Mutational trials of a nanobody against a Chryseotalea sanaruensis protein

The target was the T9SS C-terminal target domain-containing protein of Chryseotalea sanaruensis, possibly a single domain of it.

Target sequence: MTNARSLQITPDCDQFNVKVTVDQNNKVVLEVTGLKGKQLLHLVGNKGFAKQNISEEELNNLGKGSYVLIVIDQKGSENFCQKHVDFTIN

Starting nanobody, numbered sequentially rather than by an antibody scheme: QVQLVESGGGVVQAGGSLRLSCAASGSTSNILIMAWYRQAPGNVRRLVAAINRESGKANYEDSVRGRFTISRDNAENTVSLQMNSLKPEDTAIYYCNVATWDPRLDEIIFSWGQGTQVTVSS

Computed backbone of the complex, before any changes:
């Protein structure tokens, strides 16, 4: 189980929460609460890997490695929240 | 698209200082957040500091608060990270990052620099 980390530089992000777990089959389970707008997913891994707008299917096809999922609640063009969650695929 | 060029990395003894700089070019009018991440050997890339481009409000991860200062220059589209009281655990590749609003997609997208190595010797 991995706790989300965030930098709050926009207001009203305290109720936006994210949890990621990885089960025994390397299935990534994303739990989001307090989402108010459009959910966007960005993924950063070790060795410079980065993908934008990743889907749940792509999350479940990741290779072995360590990752940070950046989860965005886009409430408007200049109004969004983001949370960062680490996880590992073994 | 936004292109990012980092500079300022290097080798320094513990207790020393470095200043990282990152210049943004291209479609810079929609940049919302400018940030620094770092990746230590064997670890994931983690957020260090971020600054709201319009307001100048900054936030920091706990381990760097009080030692690092993020600042931006909107006229030059530049974000900087002043790193003081450096410790060996600050050794990492530091990446510049911007979050932009893409009006064609109506989405927030990230752009990343190539990274600059910071090595703090004991």
């Amino acid at each position: 189980m991995t706790n989300a980390r965030s930098l709050q530089i926009t207001p009203d992000c305290d109720q936006f929460n994210v949890k990621v777990t990885v089960d025994q089959n390397n299935k990534v389970v994303l739990e989001v609460t307090g989402l108010k707008g459009k959910q966007l997913l960005h993924l950063v891994g070790n060795k410079g890997f980065a993908k934008q707008n990743i889907s749940e299917e792509e999350l479940n096809n990741l290779g072995k490695g360590s990752y940070v999922l950046i989860v965005i609640d886009q409430k408007g063009s200049e109004n969004f929240c983001q949370k960062h969650v680490d996880f590992t695929i073994n | 698209q936004v292109q990012l060029v980092e500079s300022g990395g290097g080798v320094v003894q513990a207790g020393g200082s470095l200043r990282l700089s990152c210049a943004a070019s291209g479609s810079t009018s929609n940049i919302l957040i400018m940030a620094w991440y770092r990746q230590a050997p064997g670890n994931v890339r983690r957020l260090v500091a971020a600054i709201n481009r319009e307001s100048g409000k900054a936030n920091y991860e706990d381990s760097v608060r009080g030692r690092f200062t993020i600042s931006r220059d909107n006229a030059e589209n530049t974000v900087s990270l002043q790193m003081n009281s450096l410790k060996p655990e600050d050794t990492a590749i530091y990446y510049c990052n911007v979050a932009t609003w893409d009006p064609r997609l109506d989405e927030i997208i990230f752009s990343w620099g190539q990274g600059t190595q910071v090595t703090v010797s004991s």

All structures and binding effects described here were computed, and none was measured.

Trial 1 applied N59L+D106Y to the starting design, the initial baseline. Binder N59, in CDR2, lay against target L7 and hydrogen-bonded to the backbone of target Q8, while D106, in CDR3, bonded through its backbone to target K38 and Q74. With these mutations in place, the binder was predicted to fall far short of the baseline. It could not be placed reliably on the target. Leucine cannot form side-chain hydrogen bonds and tyrosine may have crowded the loop, but the two effects were not separable.

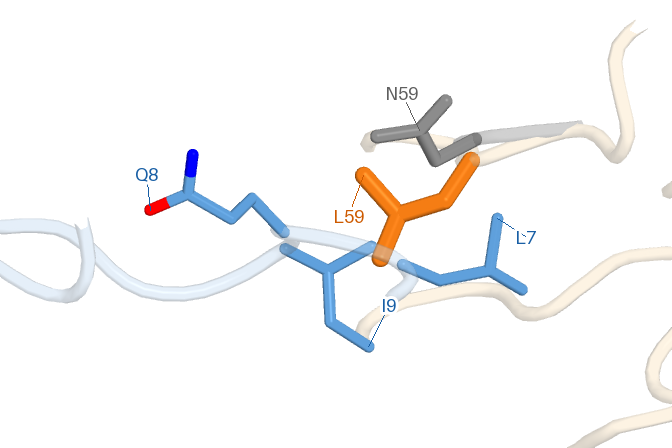
N59L near target L7, Q8 and I9, with the variant laid onto the earlier pose (old side chain gray, new one orange, target residues blue). Throughout, dashed lines are the polar contacts of just the one model drawn; the discussion ignores those that don't recur across predictions.

Trial 2 combined A50I, at a CDR2 residue that only grazed target L7 and I9, with D106L, at the residue bonded to target K38 and Q74. Predicted binding deteriorated sharply, and the binding mode became uncertain. Both variants so far had removed an aspartate near a target lysine, although the bulkier isoleucine could also have been responsible.

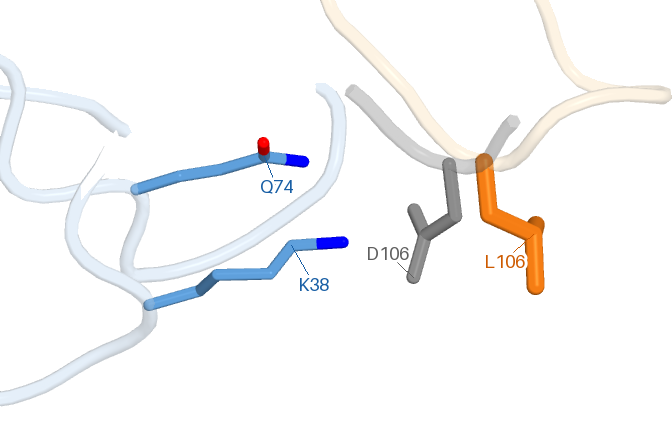
D106L near target K38 and Q74, with the variant laid onto the earlier pose.

Trial 3 made the single mutation W101G in CDR3, where the tryptophan rested against target S77. The binder's modelled hold on the target became much looser, with no dependable placement. Glycine removes the side chain and frees the backbone, so the ring had probably supplied both contact surface and support for the loop.

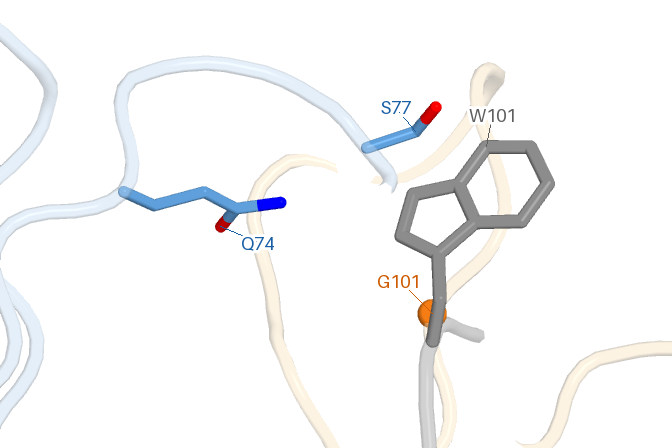
W101G with target Q74 and S77.

Trial 4 introduced I51W+A58S in CDR2. Binder I51 brushed target I9, and A58 had no consistent contact. This binder was predicted to engage the target far less tightly than the baseline, and its position was unresolved. The original contacts offered little explanation, but position 51 usually faces into a nanobody's core, which a substitution could disturb.

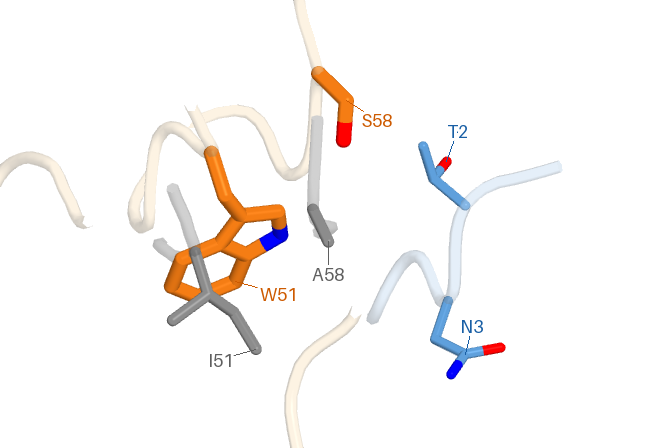
I51W+A58S with target T2 and N3.

Trial 5 tested I51V+N52Y, at two CDR2 residues that each lightly touched target I9. For this variant, the interface was predicted to bind worse. Y52 reached target P11 and binder E107 gained a salt bridge to target K38, but V51 made no lasting contact, and binder L32 and I108 lost target E78 and L40, respectively. The gains apparently did not repay the losses.

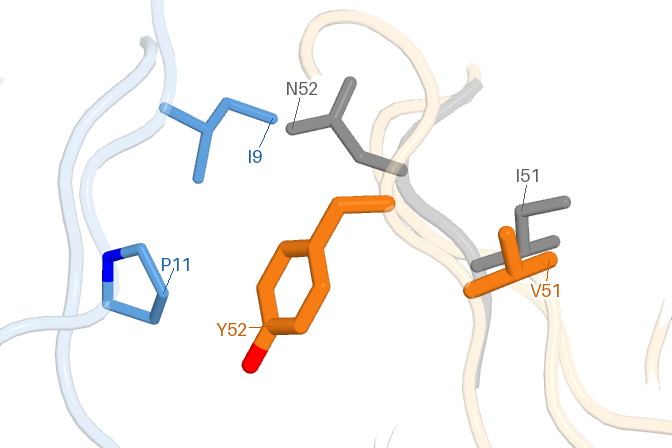
I51V+N52Y with target I9 and P11.

Trial 6 paired I51L, at the residue skimming target I9, with I108P in CDR3. Binder I108 sat against target L40, I72, Q74 and F80, and its backbone hydrogen-bonded to target H42 and Q74. With both mutations in place, the binder underperformed the baseline by a wide predicted margin, and no reliable complex emerged. Proline lacks an amide hydrogen and constrains the chain, which could have disrupted those bonds, though I51L may have contributed.

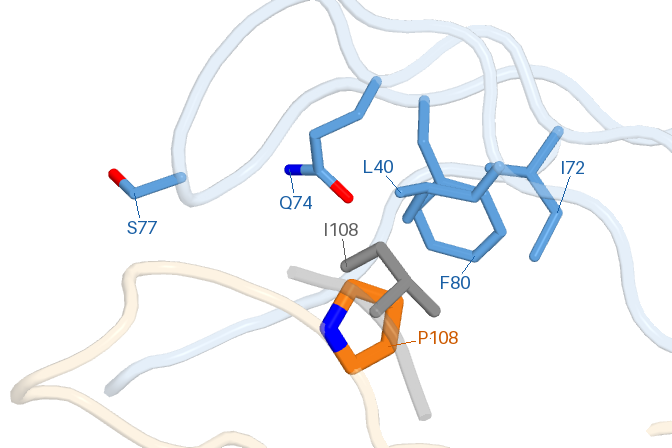
I108P with target L40, I72, Q74, S77 and F80.

Trial 7 combined I51S, again beside target I9, with E107G. Binder E107, in CDR3, contacted target L40 and hydrogen-bonded to target N53. Predicted binding deteriorated, and the binder's placement was doubtful. Glycine left no side chain to cover target L40, and serine may have filled the binder's core poorly; either could account for the decline.

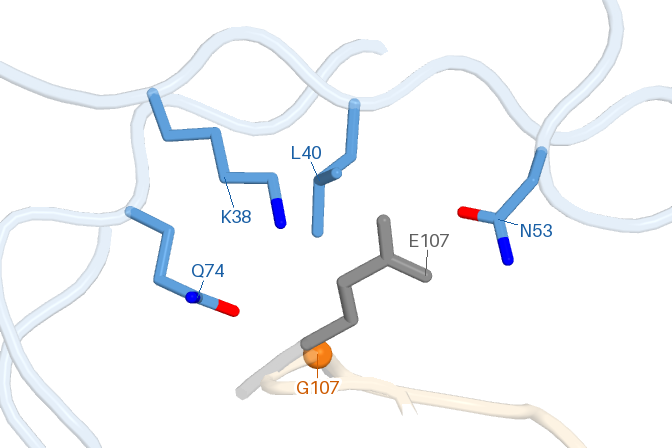
E107G with target K38, L40, N53 and Q74.

Trial 8 tested I108R alone, replacing the isoleucine nestled among target L40, I72, Q74 and F80. The computed hold on the target was far looser, and the model settled on no trustworthy arrangement. A long, charged side chain was probably hard to accommodate on this largely nonpolar patch.

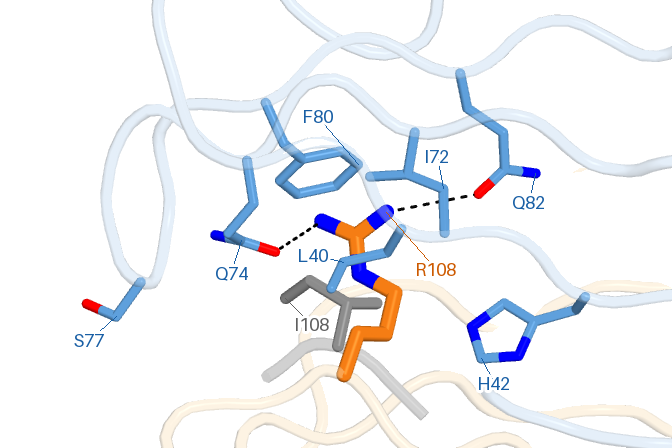
I108R with target L40, H42, I72, Q74, S77, F80 and Q82.

Trial 9 introduced W101F at the tryptophan lying against target S77. The binder bearing it was predicted to engage the target more tightly than the baseline. F101 kept that contact, while binder L47 and I108 lost target H84 and L40, respectively. The contacts did not explain the gain; the smaller ring may have fitted better while preserving support that glycine could not give. This variant became the baseline.

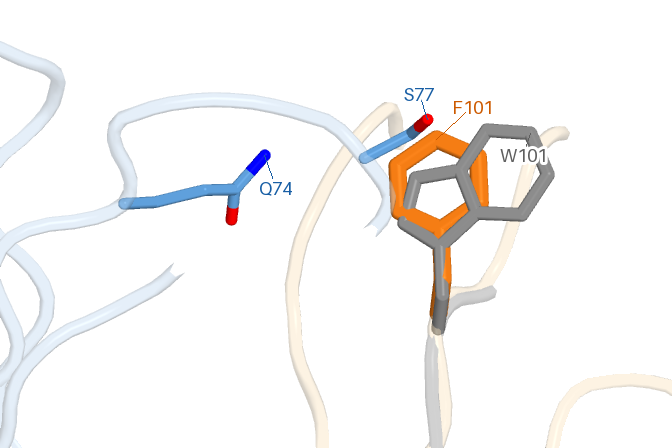
W101F with target Q74 and S77.

Trial 10 tested I108Y. In the new baseline, I108 contacted target Q74 and F80 and kept its backbone bonds to target H42 and Q74. For this variant, the interface was predicted to bind far worse, and the binder's orientation was uncertain. Tyrosine, like arginine, may have been too long for the site.

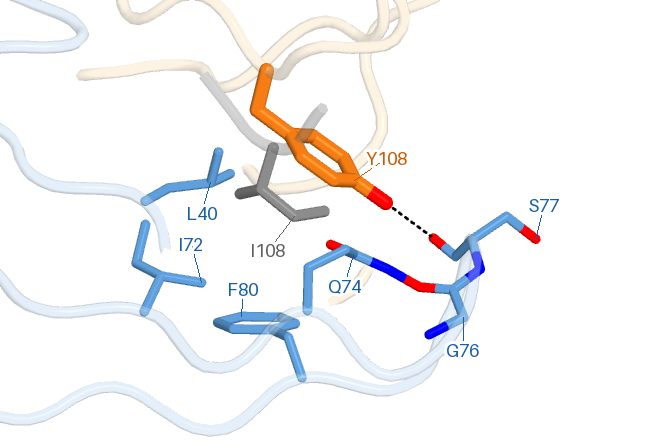
I108Y with target L40, I72, Q74, G76, S77 and F80.

Trial 11 combined M34L in CDR1 with E54K in CDR2, neither original residue having a persistent target contact. With these in place, the binder was predicted to outperform the baseline. L34 stayed out of contact, whereas K54 formed a salt bridge with target E78; binder L47 and N59 also regained contact with target H84 and L7, respectively. Reversing the charge near an acidic residue was a plausible cause, although it was not isolated from M34L. Both mutations were carried forward.

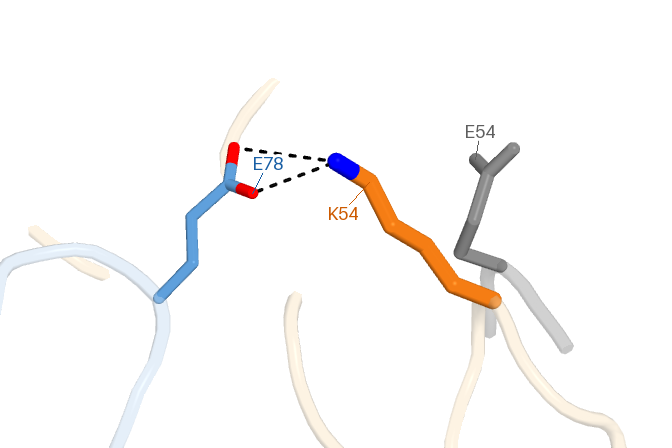
E54K with target E78.

Trial 12 made I33Q in CDR1, where the isoleucine lay against target I9 and F80. Predicted binding remained comparable. Q33 kept target F80 and hydrogen-bonded to target Q82 but gave up target I9. Binder A50 lost target L7, and binder N52 and K57 lost their interactions with target I9. The new bond appeared only to offset these losses, and the mutation was not retained.

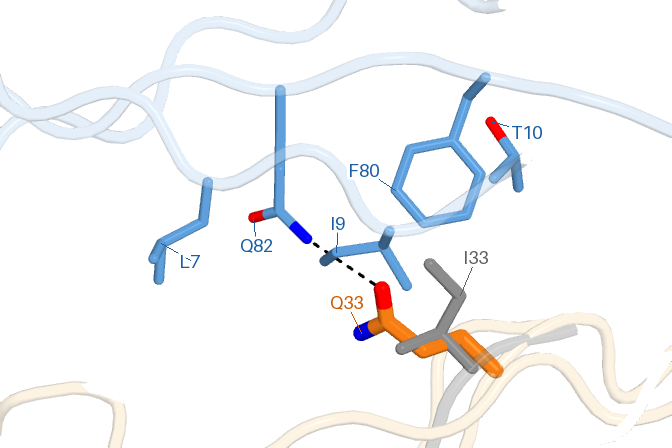
I33Q with target L7, I9, T10, F80 and Q82.

Trial 13 tested N52D+I108L. Binder N52 hydrogen-bonded to the backbone of target I9, and I108 contacted target Q74 and F80, with backbone bonds to target H42 and Q74. The predicted hold on the target was much looser. D52 made no stable contact, and L108 lay against target I72 and F80, keeping only the backbone bond to Q74. Target I9 also exchanged binder K57 for A50. Aspartate cannot donate a hydrogen bond as asparagine does, which may have mattered, but leucine's altered fit could have too.

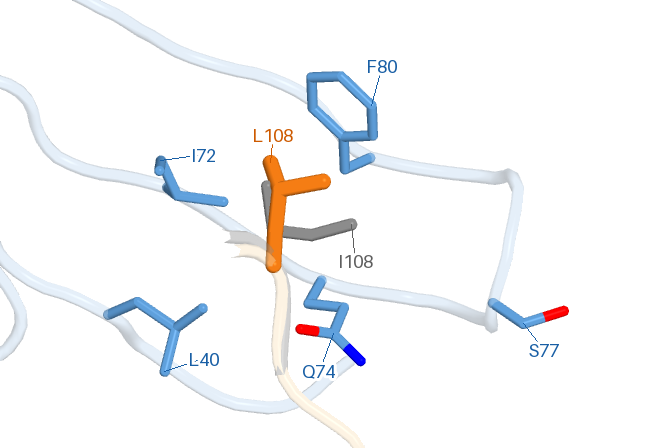
I108L with target L40, I72, Q74, S77 and F80.

Trial 14 joined I33F, at the residue contacting target I9 and F80, to K54R, at the salt bridge with target E78. This binder was expected to engage the target less tightly than the baseline. R54 preserved the bridge, F33 added target T10, and binder N59 bonded to the backbone of target Q8. However, binder Q39, A50 and N52 lost their interactions with target N46, L7 and I9, respectively. The larger side chains may have shifted the binder.

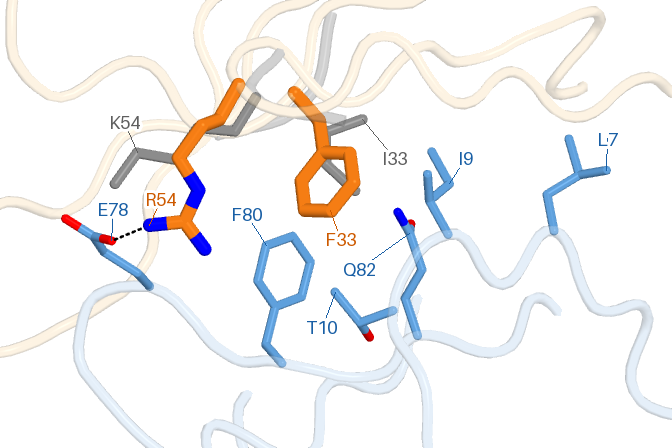
I33F+K54R with target L7, I9, T10, E78, F80 and Q82.

Trial 15 tested D106N. The aspartate now formed a salt bridge with target K38 alongside its backbone bonds to target K38 and Q74. For this variant, the interface was predicted to bind about as well as before. N106 retained only the bond to Q74, but binder E107 took over the salt bridge. The charge at 106 therefore seemed dispensable with an acidic neighbor present, suggesting that the earlier tyrosine and leucine variants had suffered from their bulk, their nonpolar character or their accompanying mutations. The baseline was unchanged.

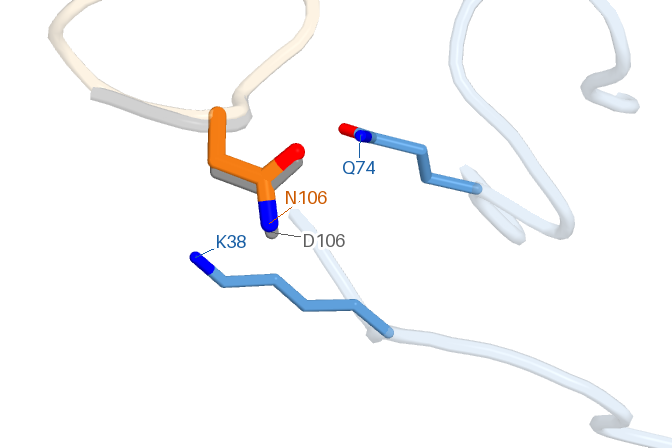
D106N with target K38 and Q74.

Trial 16 introduced E107L+I108H. Binder E107 contacted target L40 and bonded to target N53, while I108 contacted target Q74 and F80 and bonded through its backbone to target H42 and Q74. With both mutations in place, the binder outperformed the baseline in the prediction. L107 kept only target L40. H108 contacted target L40, Q74 and F80, lost the bond to H42, kept that to Q74, and added one to the backbone of target S77. Elsewhere, binder V44 and N52 gained contact with target V44 and I9, respectively, and binder F110 lost target I72. Leucine probably suited the nonpolar L40, and histidine offered a hydrogen-bonding ring more compact than tyrosine's. Neither was tested alone, and the pair entered the baseline.

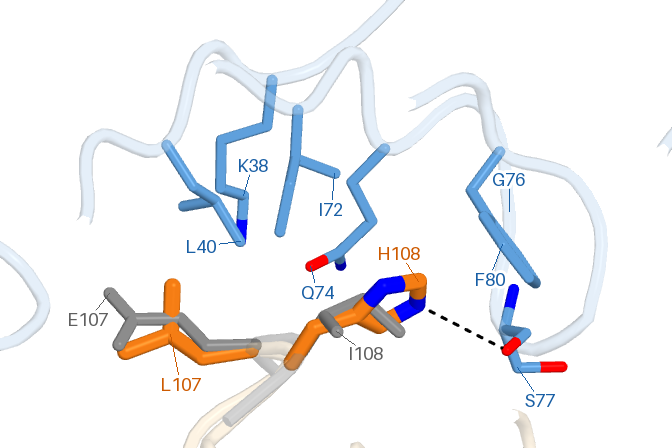
E107L+I108H with target K38, L40, I72, Q74, G76, S77 and F80.

Trial 17 tested L32S+F101M. Binder L32, in CDR1, lay against target E78 and F80, and F101 against target S77. Computed binding deteriorated greatly, leaving no credible docking position. Serine would cover less of target F80 and methionine lacks a rigid ring, so either could have weakened the fit against this target loop.

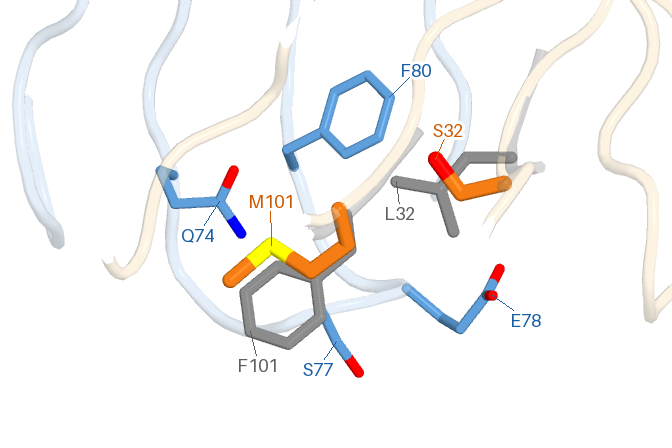
L32S+F101M with target Q74, S77, E78 and F80.

Trial 18 applied I109V+F110S in CDR3. Binder I109 grazed target Q52 and N53, while F110 covered target H42 and I70 and bonded through its backbone to target Q52. The modelled hold on the target was far looser. V109 touched the target only lightly, and S110 kept the backbone bond but lost both ring contacts. Binder Y37 lost target I70, and binder V44 lost target V44 and G45, despite new interactions at binder N59, L107 and H108. Removal of the ring was the likelier cause, though it was not isolated.

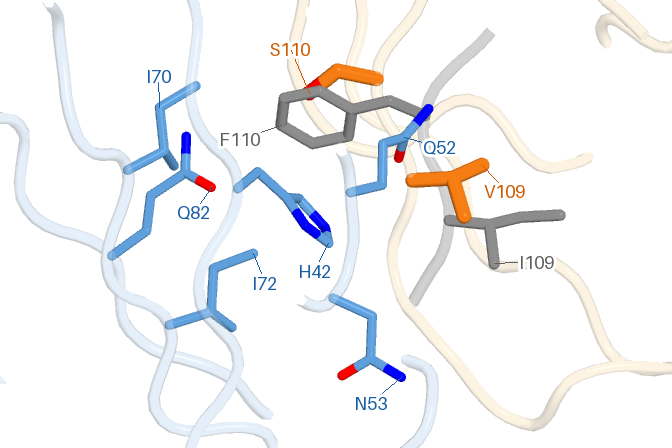
I109V+F110S with target H42, Q52, N53, I70, I72 and Q82.

Trial 19 combined K57D, at a CDR2 lysine resting on target I9, with L107T, at the leucine against target L40. This binder was predicted to engage the target much less tightly than the baseline. D57 scarcely reached target I9, and T107 exchanged target L40 for a hydrogen bond to target N53. Binder Y37 and H108 gained hydrogen bonds, but Y37 lost target I70, and binder V44 lost target V44 and G45. The added polar bonds apparently could not replace the nonpolar contact.

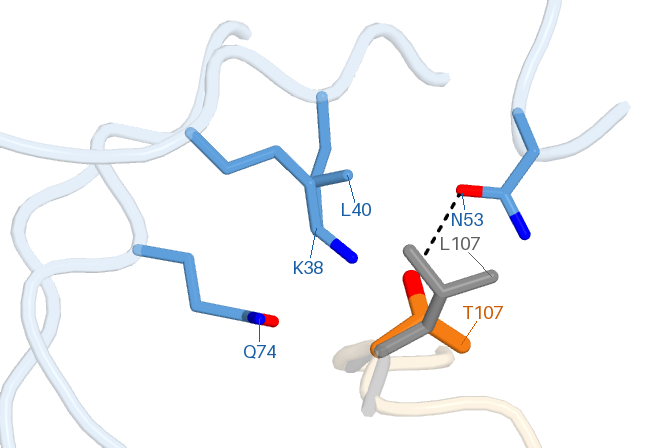
L107T with target K38, L40, N53 and Q74.

The best design overall was that of trial 16, carrying M34L+E54K+W101F+E107L+I108H. It was predicted to bind far better than the starting design, with a confidently modelled interface.

Final sequence: QVQLVESGGGVVQAGGSLRLSCAASGSTSNILILAWYRQAPGNVRRLVAAINRKSGKANYEDSVRGRFTISRDNAENTVSLQMNSLKPEDTAIYYCNVATFDPRLDLHIFSWGQGTQVTVSS

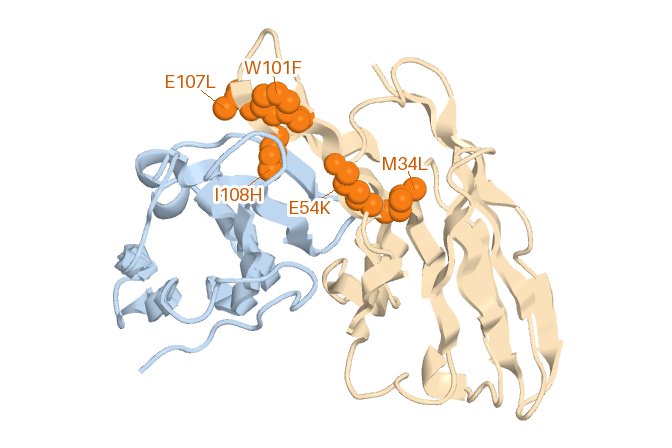
The final complex, with the target pale blue, the binder pale orange and side chains that differ from the start as orange spheres.

The predictions favored a CDR3 that covered the target's nonpolar strand surface while bonding through its backbone to target K38, Q52 and Q74. The preferred binder residues were phenylalanine at 101 against target S77, aspartate or asparagine at 106, leucine at 107 on target L40 together with histidine at 108 near target Q74 and F80, and phenylalanine at 110 over target H42 and I70. Asparagine at 106 was tested only beside E107.

Outside CDR3, the favored binder had leucine at 32 and isoleucine or glutamine at 33 against target F80, N52 and K57 along target I9, and lysine at 54 opposite target E78. Binder framework residues Y37, V44, R45, R46, L47 and W112 completed the interface, including a salt bridge from R46 to target D86, but were never varied.

The predictions most directly disfavored glycine at binder position 101 and arginine or tyrosine at 108. Evidence from paired mutations also argued against replacing binder I51, acids at 52 or 57, bulky nonpolar residues at 106, proline at 108, and small side chains at 32, 107 or 110.